Mutating a minibinder against a PIN domain-containing protein

The starting design is a helical minibinder of 71 residues. Its second and fourth helices rest against a PIN domain-containing protein from Halobacteriaceae. All structures and binding changes described here are computed predictions, not laboratory observations.

Target: MVRAVVDANVLFADRSRRDAFHDRASESMDAVDQGDLPLVHVLSQNLMEALASIQKNTTWGRAVETFQYLEDSKNIELVHPTESDQADGQVIFIRERNLELADAVTAAYMNRVGIEYVYSFDDDFDRFDTITRLSTADNPYA

Starting design: SSLDEFKRVFRGKMGPGDEEGEDFLEDIEDDLKALSDADLEELMKIVKKAKDGEEAIEEVIAFINKVQANQ

A model of the two together, with the target as the first chain:
């Protein structure tokens, strides 16, 4: 099964037309919906961040609609880091200057499950040799 | 309609052709459609009192979130 991770900033930008990355995010999520991209994993910390941002920049109702969309999509899987992902992420966080803990846990998750690709507008993932960041709607397995 | 009147009042606060204002209205279209005429009338009063477009957006978000919390 070909898989990728979607970062919070892609989910947020897709749902906020005022965001500078809206057009790129919308193209990626449309491609997910059409089955043109890998099965995408949304980690719980990224879901929480994205929905909080949508609520603050639009409405609670729109955040609820976004959650229901993500939950109901056959091409999106809502996932949780394990306790070991958290522990490994903490080690990464301590070693990687200025990396956010949530991104460190995401990297630990990706390494454990063997997912190479993350859709993100944040270049912090570029430091990891095991991770390839995609900032457009490219399918790396096509 | 009250929704059309609200949009006209809001657009007046943002300025003609303001892309941020139009993007915002589009994002919250479904939320606006769910408001009663009474809520839309109150929202228009709030927008008219706002000092600028940024405050108008913040106040619209706050009002809609408050209405949704009471349902």
């Amino acid at each position: 099964m070909v898989r990728a991770v979607v970062d919070a900033n892609v989910l947020f930008a897709d749902r906020s037309r005022r965001d500078a990355f809206h057009d790129r995010a919308s193209e990626s999520m449309d491609a997910v919906d059409q089955g043109d991209l890998p099965l995408v994993h949304v980690l719980s910390q990224n879901l929480m961040e994205a929905l909080a941002s949508i609520q603050k920049n639009t409405t609670w109702g729109r955040a609820v609609e976004t959650f229901q969309y993500l939950e109901d999509s056959k091409n999106i899987e809502l996932v949780h880091p394990t306790e070991s992902d958290q522990a490994d992420g903490q080690v990464i966080f301590i070693r990687e200057r200025n990396l956010e803990l949530a991104d460190a846990v995401t990297a630990a998750y990706m390494n454990r499950v063997g997912i190479e690709y993350v859709y993100s507008f944040d270049d912090d993932f570029d430091r990891f040799d095991t991770i390839t960041r995609l900032s457009t709607a490219d399918n790396p397995y096509a | 309609s009250s929704l059309d009147e609200f949009k006209r009042v809001f657009r007046g606060k943002m300025g003609p052709g303001d892309e941020e204002g139009e993007d915002f209205l589009e994002d919250i279209e479904d939320d606006l459609k769910a408001l009663s005429d009474a809520d839309l009338e109150e929202l228009m009063k709030i927008v008219k009192k706002a000092k600028d477009g940024e405050e108008a957006i913040e106040e619209v978000i706050a009002f809609i979130n408050k209405v949704q919390a009471n349902q």

On binder helix 2, Glu20, Asp23, Phe24, Glu26 and Asp27 meet a target loop bearing Arg17 and Arg18. Asp27 also reaches target Arg62, while Ile28 and Asp31 meet target Thr59. On helix 4, Ile61, Ile64, Asn65 and Gln68 follow the target from Asn57 to Gly61. Each round mutates the template, meaning the best design so far, and is judged against it.

1. Does Phe24Leu/Ile61Gln do anything to binding at all? Result: yes, it is predicted to weaken it greatly. In the template, Phe24 lies against target Arg18, and Ile61 against target Asn57 and Thr58. The variant cannot be placed reliably, so its contacts are unknown. Trading a nonpolar side chain for an amide at 61 may spoil the packing, but this round cannot separate the mutations.

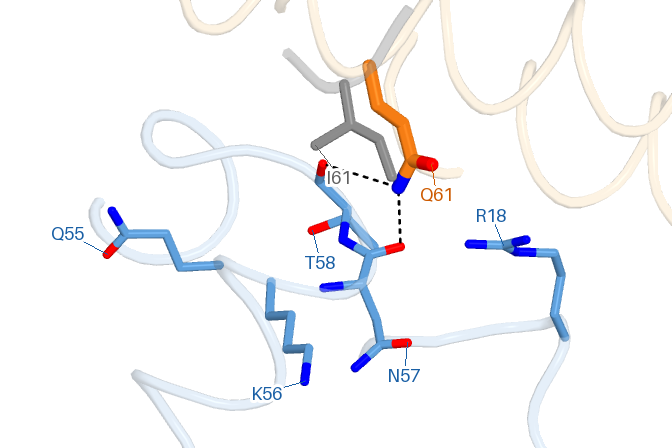
Ile61Gln near target Asn57 and Thr58, with the old side chain gray, the new one orange and target residues blue. Throughout, dashed lines are the polar contacts of just the one model drawn; only those that persist from model to model count as bonds in the text.

2. Is Asp23Val/Phe24Met/Gln68Gly best classed as affinity-enhancing, affinity-reducing or neutral? Result: strongly affinity-reducing in the prediction, with no trustworthy bound structure. Valine removes a negative charge beside target Arg17 and Arg18, and methionine replaces the ring against Arg18. Glycine deletes the side chain that rests on target Trp60 and hydrogen-bonds to the Gly61 backbone. Any of these could matter.

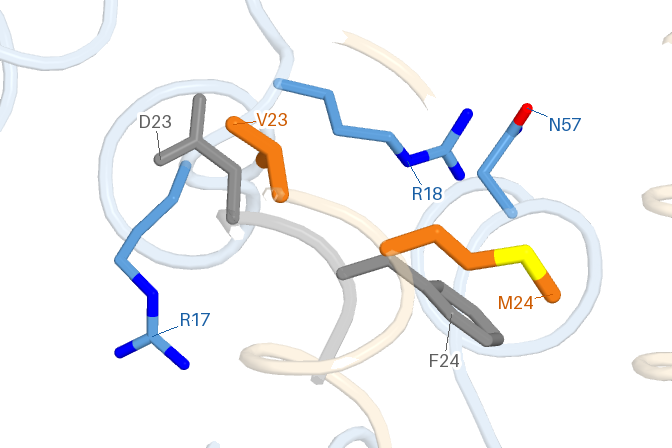
Asp23Val and Phe24Met beside target Arg17 and Arg18.

3. Does Glu26Pro/Asp27Tyr bring about stronger binding than the template's? Result: no, predicted binding weakens sharply, and the docking becomes uncertain. Glu26 forms a salt bridge with target Arg17. Asp27 pairs with both Arg17 and Arg62 and hydrogen-bonds to the Arg17 backbone. Neither replacement carries a charge, and proline may also distort helix 2.

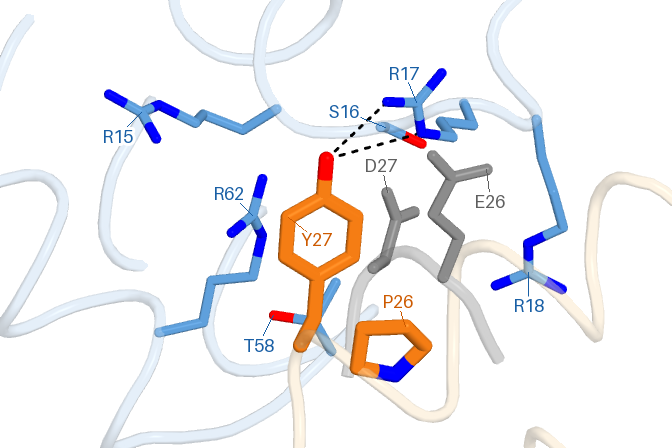
Glu26Pro and Asp27Tyr with target Arg17, Arg18 and Arg62.

4. Is Asp27Lys/Ile61Val a gain-of-affinity change? Result: no, modelled affinity falls steeply, and no dependable complex emerges. Lysine brings a positive charge to the spot between target Arg17 and Arg62, where repulsion is plausible. Valine also shortens the side chain lying against target Asn57 and Thr58.

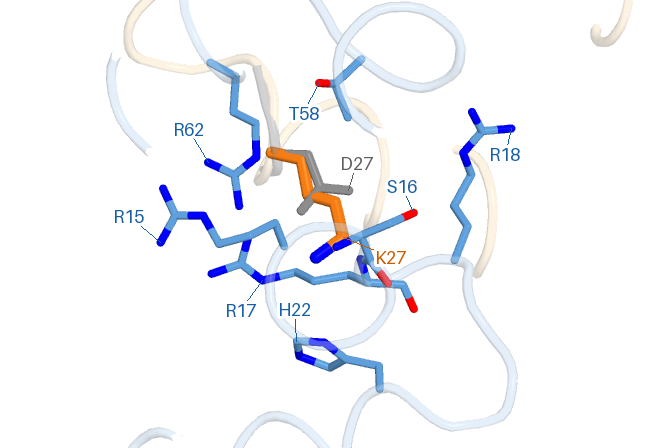
Asp27Lys, overlaid on the template's pose, near target Arg17 and Arg62.

5. Is Ile57Trp/Ile61His expected to increase affinity for the target? Result: no, a large decrease is expected. The binder's Ile57 only grazes target Arg18, while Ile61 sits against target Asn57 and Thr58. Rings at these neighboring helix positions may crowd the interface or the binder's own fold, though the variant's placement is too uncertain to tell.

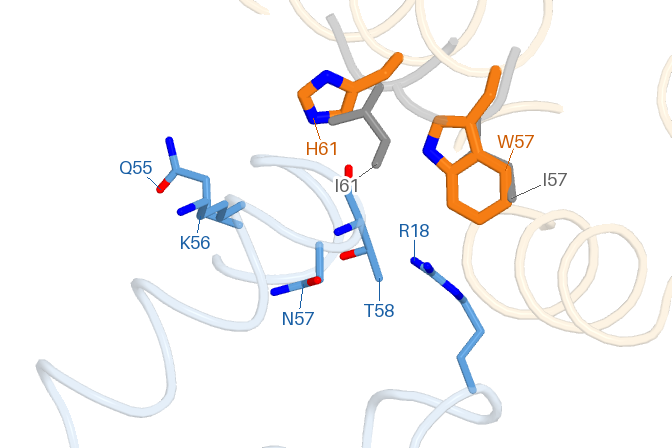
Ile57Trp and Ile61His near target Arg18, Asn57 and Thr58.

6. Is Glu20Phe/Ile61Phe likely to make the binder stickier? Result: no, it is predicted to be far less sticky, with no credible binding arrangement. Phenylalanine cannot keep Glu20's salt bridge to target Arg18. Position 61 stays nonpolar, but a broad ring may fit poorly where isoleucine meets target Asn57 and Thr58.

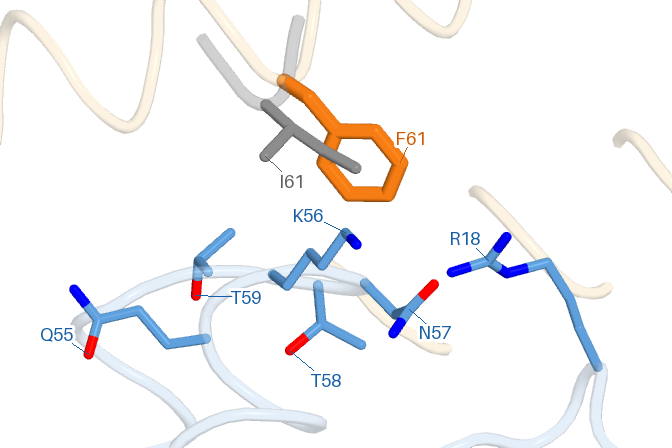
Ile61Phe beside target Asn57, Thr58 and Thr59.

7. Does Phe24Leu/Asp30Pro have any effect on binding? Result: yes, it is predicted to strengthen it, and this variant becomes the template. Leu24 only brushes target Arg18 and Asn57. Asp30 sat close to target Glu65, a like charge, whereas Pro30 makes no lasting contact. Relief of that repulsion may explain the gain, which comes even though Asp27 loses touch with target Ser16, and Ile61 with target Thr58. Because Leu24 is acceptable here, Ile61Gln becomes the likelier cause of the loss in round 1.

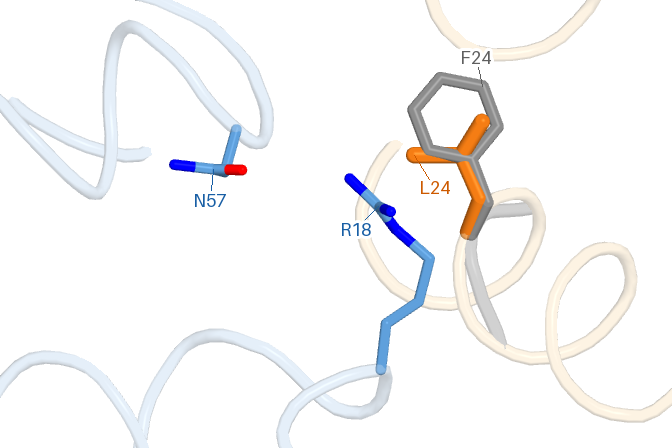
Phe24Leu next to target Arg18 and Asn57.

8. Is Glu19Lys/Glu20Asp affinity-enhancing, affinity-reducing or neutral? Result: affinity-enhancing in the prediction, and both mutations join the template. Glu19 had no persistent contact, and Lys19 just reaches target Arg17. Asp20 still lies against target Arg18 but lacks the longer glutamate's salt bridge. Ile61 regains its contact with target Thr58, which may reflect better seating, but the local contacts do not explain the gain.

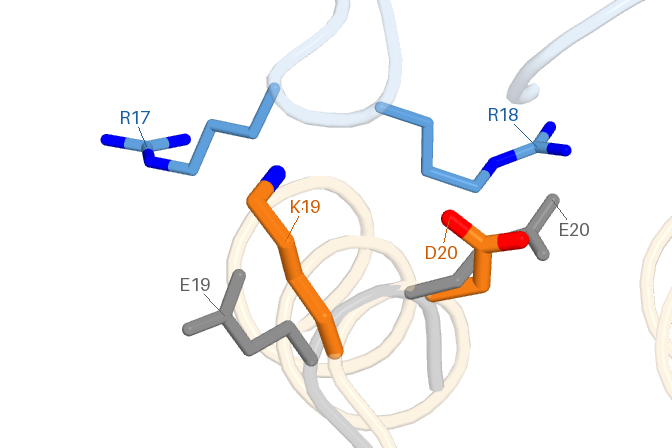
Glu19Lys and Glu20Asp near target Arg17 and Arg18.

9. Does Asp27Thr/Gln68Asn give stronger binding than the template? Result: no, computed binding is much weaker, and the binder finds no reliable position. Threonine is polar but cannot form Asp27's salt bridges to target Arg17 and Arg62. Asparagine keeps Gln68's amide on a shorter side chain, which may fall short of target Trp60 and the Gly61 backbone.

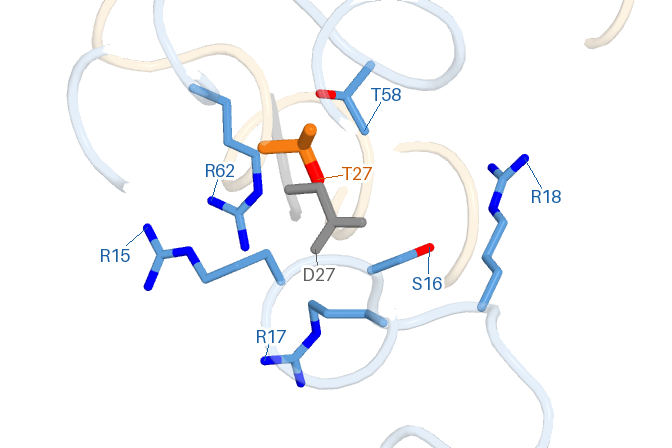
Asp27Thr with target Arg17, Thr58 and Arg62.

10. Does Glu26Ile/Gln68Lys yield a gain of affinity? Result: no, predicted affinity drops heavily, leaving the bound structure in doubt. Isoleucine gives up the charge that pairs with target Arg17. Lysine replaces the neutral amide at target Trp60 and Gly61, adding a positive charge near an arginine-rich surface. Either could be responsible.

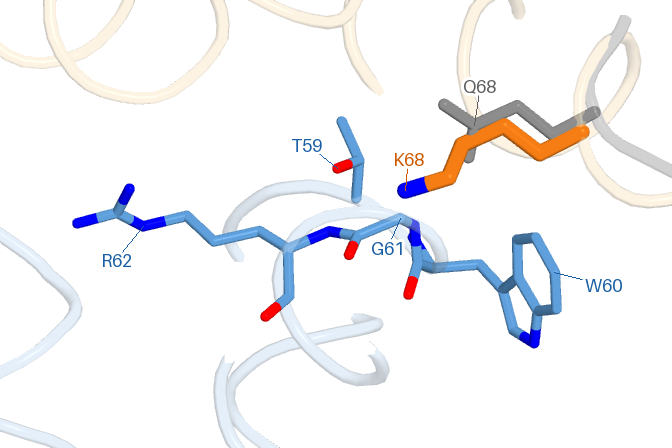
Gln68Lys, overlaid on the template's pose, near target Trp60, Gly61 and Arg62.

11. Is Asp27Trp/Ile57Glu expected to raise affinity? Result: no, a large fall is expected, and the complex cannot be modelled with confidence. Tryptophan puts a bulky, uncharged ring where Asp27 bridges target Arg17 and Arg62. Glu57 might in principle attract target Arg18, which Ile57 only skims, but any such benefit fails to rescue the pair.

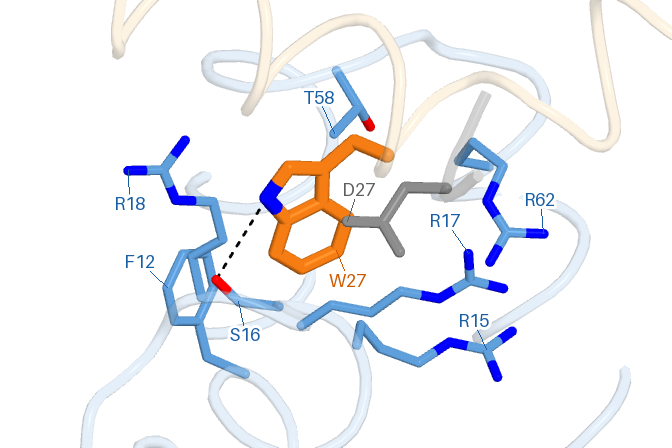
Asp27Trp among target Ser16, Arg17, Thr58 and Arg62.

12. Is Asp27Ser/Gln68Tyr likely to make the binder stickier? Result: no, the prediction is much less sticky, again without a dependable placement. Tyrosine replaces the amide that bonds to the target's Gly61 backbone, and serine removes the charge facing target Arg17 and Arg62. Small, large and positive replacements for Asp27 have all accompanied heavy losses. That suggests the carboxylate matters, although each came with another mutation.

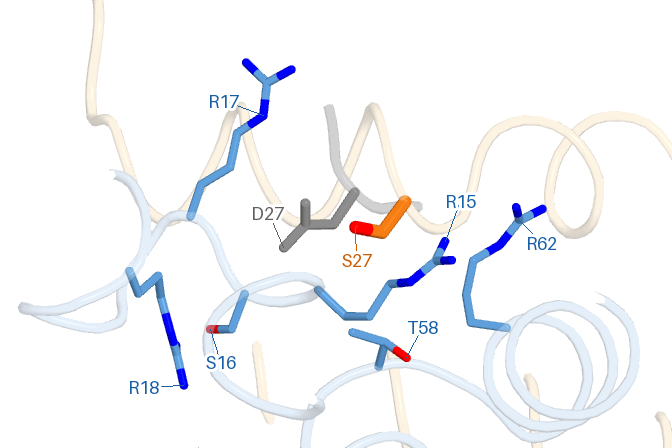
Asp27Ser near target Arg17 and Arg62.

13. Does Lys19Trp/Asp20Gln/Gln68Val alter binding at all? Result: yes, it is predicted to weaken it severely, and no convincing pose is found. Tryptophan adds bulk at the edge of target Arg17, and glutamine removes the negative charge next to target Arg18. Valine has no side-chain group to hydrogen-bond with target Gly61, a loss this variant shares with that of round 2.

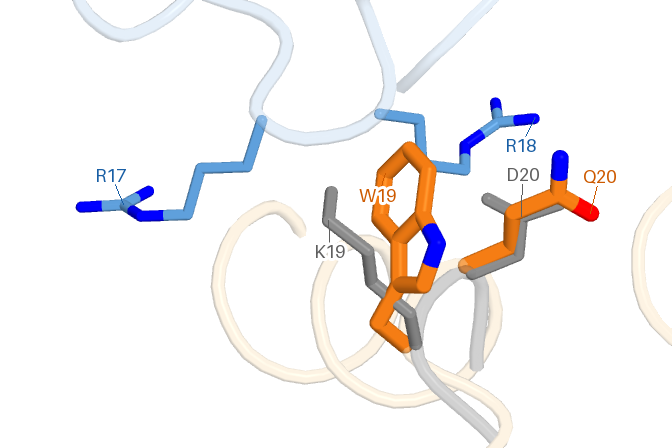
Lys19Trp and Asp20Gln, overlaid on the template's pose, beside target Arg17 and Arg18.

14. How should Asp23Glu/Glu26Met be classified: enhancing, reducing or neutral? Result: strongly affinity-reducing in the model. Glu23 lies against target Arg17 and Arg18, as Asp23 did. Met26 keeps the contact with Arg17 but loses the salt bridge. That is the visible cost, though the longer side chain at 23 may also contribute.

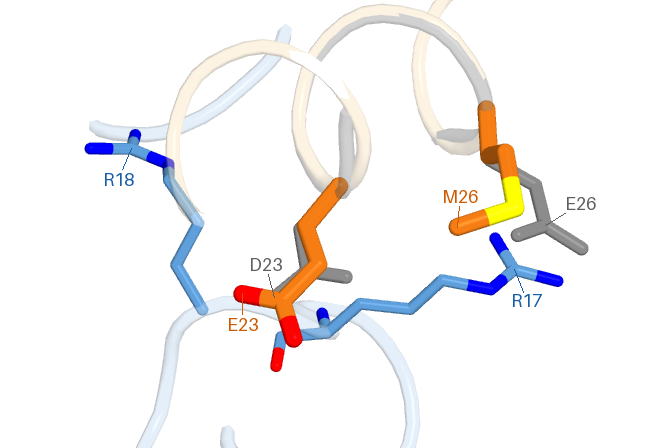
Asp23Glu and Glu26Met against target Arg17 and Arg18.

15. Does Lys48Asp/Glu58Asp/Lys66Glu bring about stronger binding than the template's? Result: yes, stronger binding is predicted, and the template takes on all three mutations. Position 48 is on helix 3, and positions 58 and 66 are on helix 4. None holds a contact with the target before or after, so contacts do not explain the result. Swapping lysines for acids makes the binder more negative, which may suit the target's arginine patch from a distance.

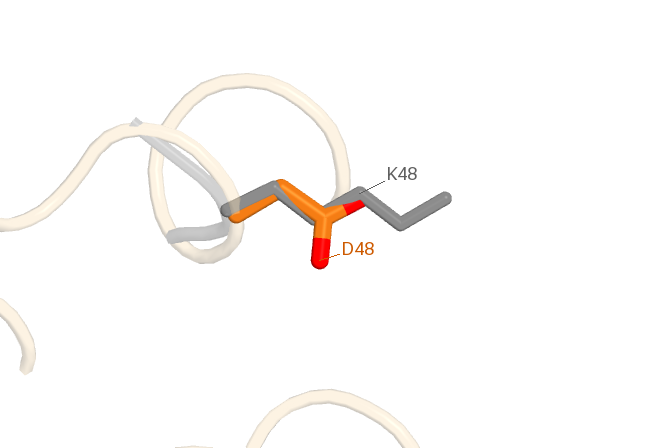
Lys48Asp, with no target residue near enough to be drawn.

16. Is Lys19Ile/Asp23Glu a gain-of-affinity change? Result: no, computed affinity is greatly reduced. Ile19 loses lysine's faint touch on target Arg17, while Glu23 keeps aspartate's contacts with Arg17 and Arg18. Such small differences do not account for so large a loss. Asp23Glu also appears in round 14, which casts suspicion on it without isolating it.

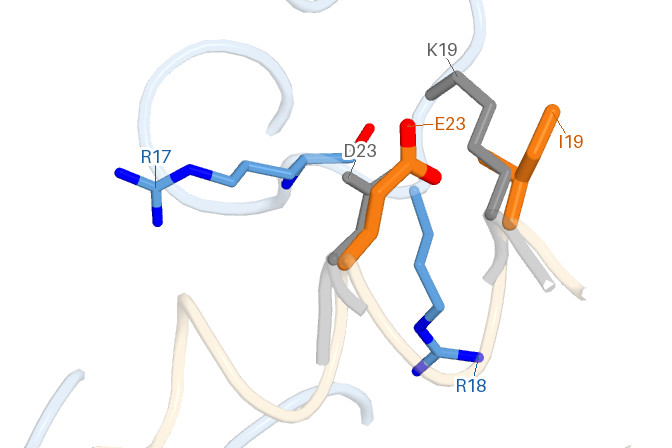
Lys19Ile and Asp23Glu near target Arg17 and Arg18.

The best design overall comes from round 15 and carries Glu19Lys/Glu20Asp/Phe24Leu/Asp30Pro/Lys48Asp/Glu58Asp/Lys66Glu. It is predicted to bind far better than the starting design, and its interface is modelled with confidence.

Final design: SSLDEFKRVFRGKMGPGDKDGEDLLEDIEPDLKALSDADLEELMKIVDKAKDGEEAIDEVIAFINEVQANQ

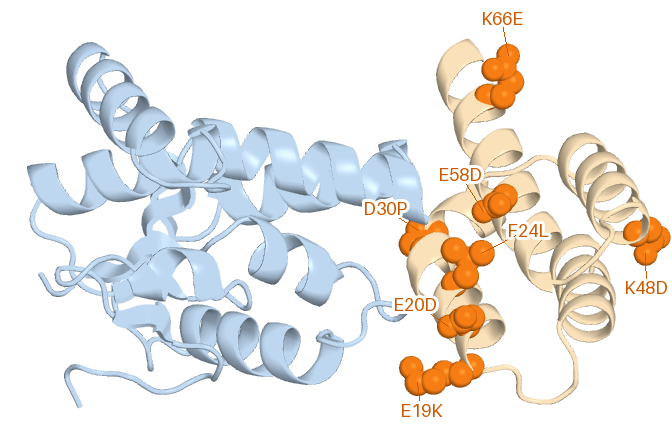
The final complex, with the target pale blue, the binder pale orange and side chains that differ from the start shown as orange spheres.

The predictions favor an acidic helix 2 facing the target's arginines. Asp27 appears central, forming salt bridges with target Arg17 and Arg62 and a hydrogen bond to the Arg17 backbone. Glu26 also pairs with Arg17, Asp23 lies against Arg17 and Arg18, and Asp20 and Leu24 meet Arg18.

Along the target's other stretch, the predictions favor aliphatic packing edged with hydrogen bonds. The binder's Ile61 rests on target Asn57, Ile28 on Thr58 and Thr59, and Ile64 on Thr59. Asp31 hydrogen-bonds to target Thr59, Asn65 to the Gln55 and Trp60 backbones, and Gln68 to the Gly61 backbone while lying against Trp60. Positions 28, 31, 64 and 65 are never mutated, so their roles rest on the modelled structure alone.

The predictions argue against removing the charge at 26 or 27, lengthening Asp23, or replacing Ile61 or Gln68. They lean toward no acid at 30, near target Glu65, and toward more negative charge away from the interface. Since every round combines mutations, each of these preferences is an inference.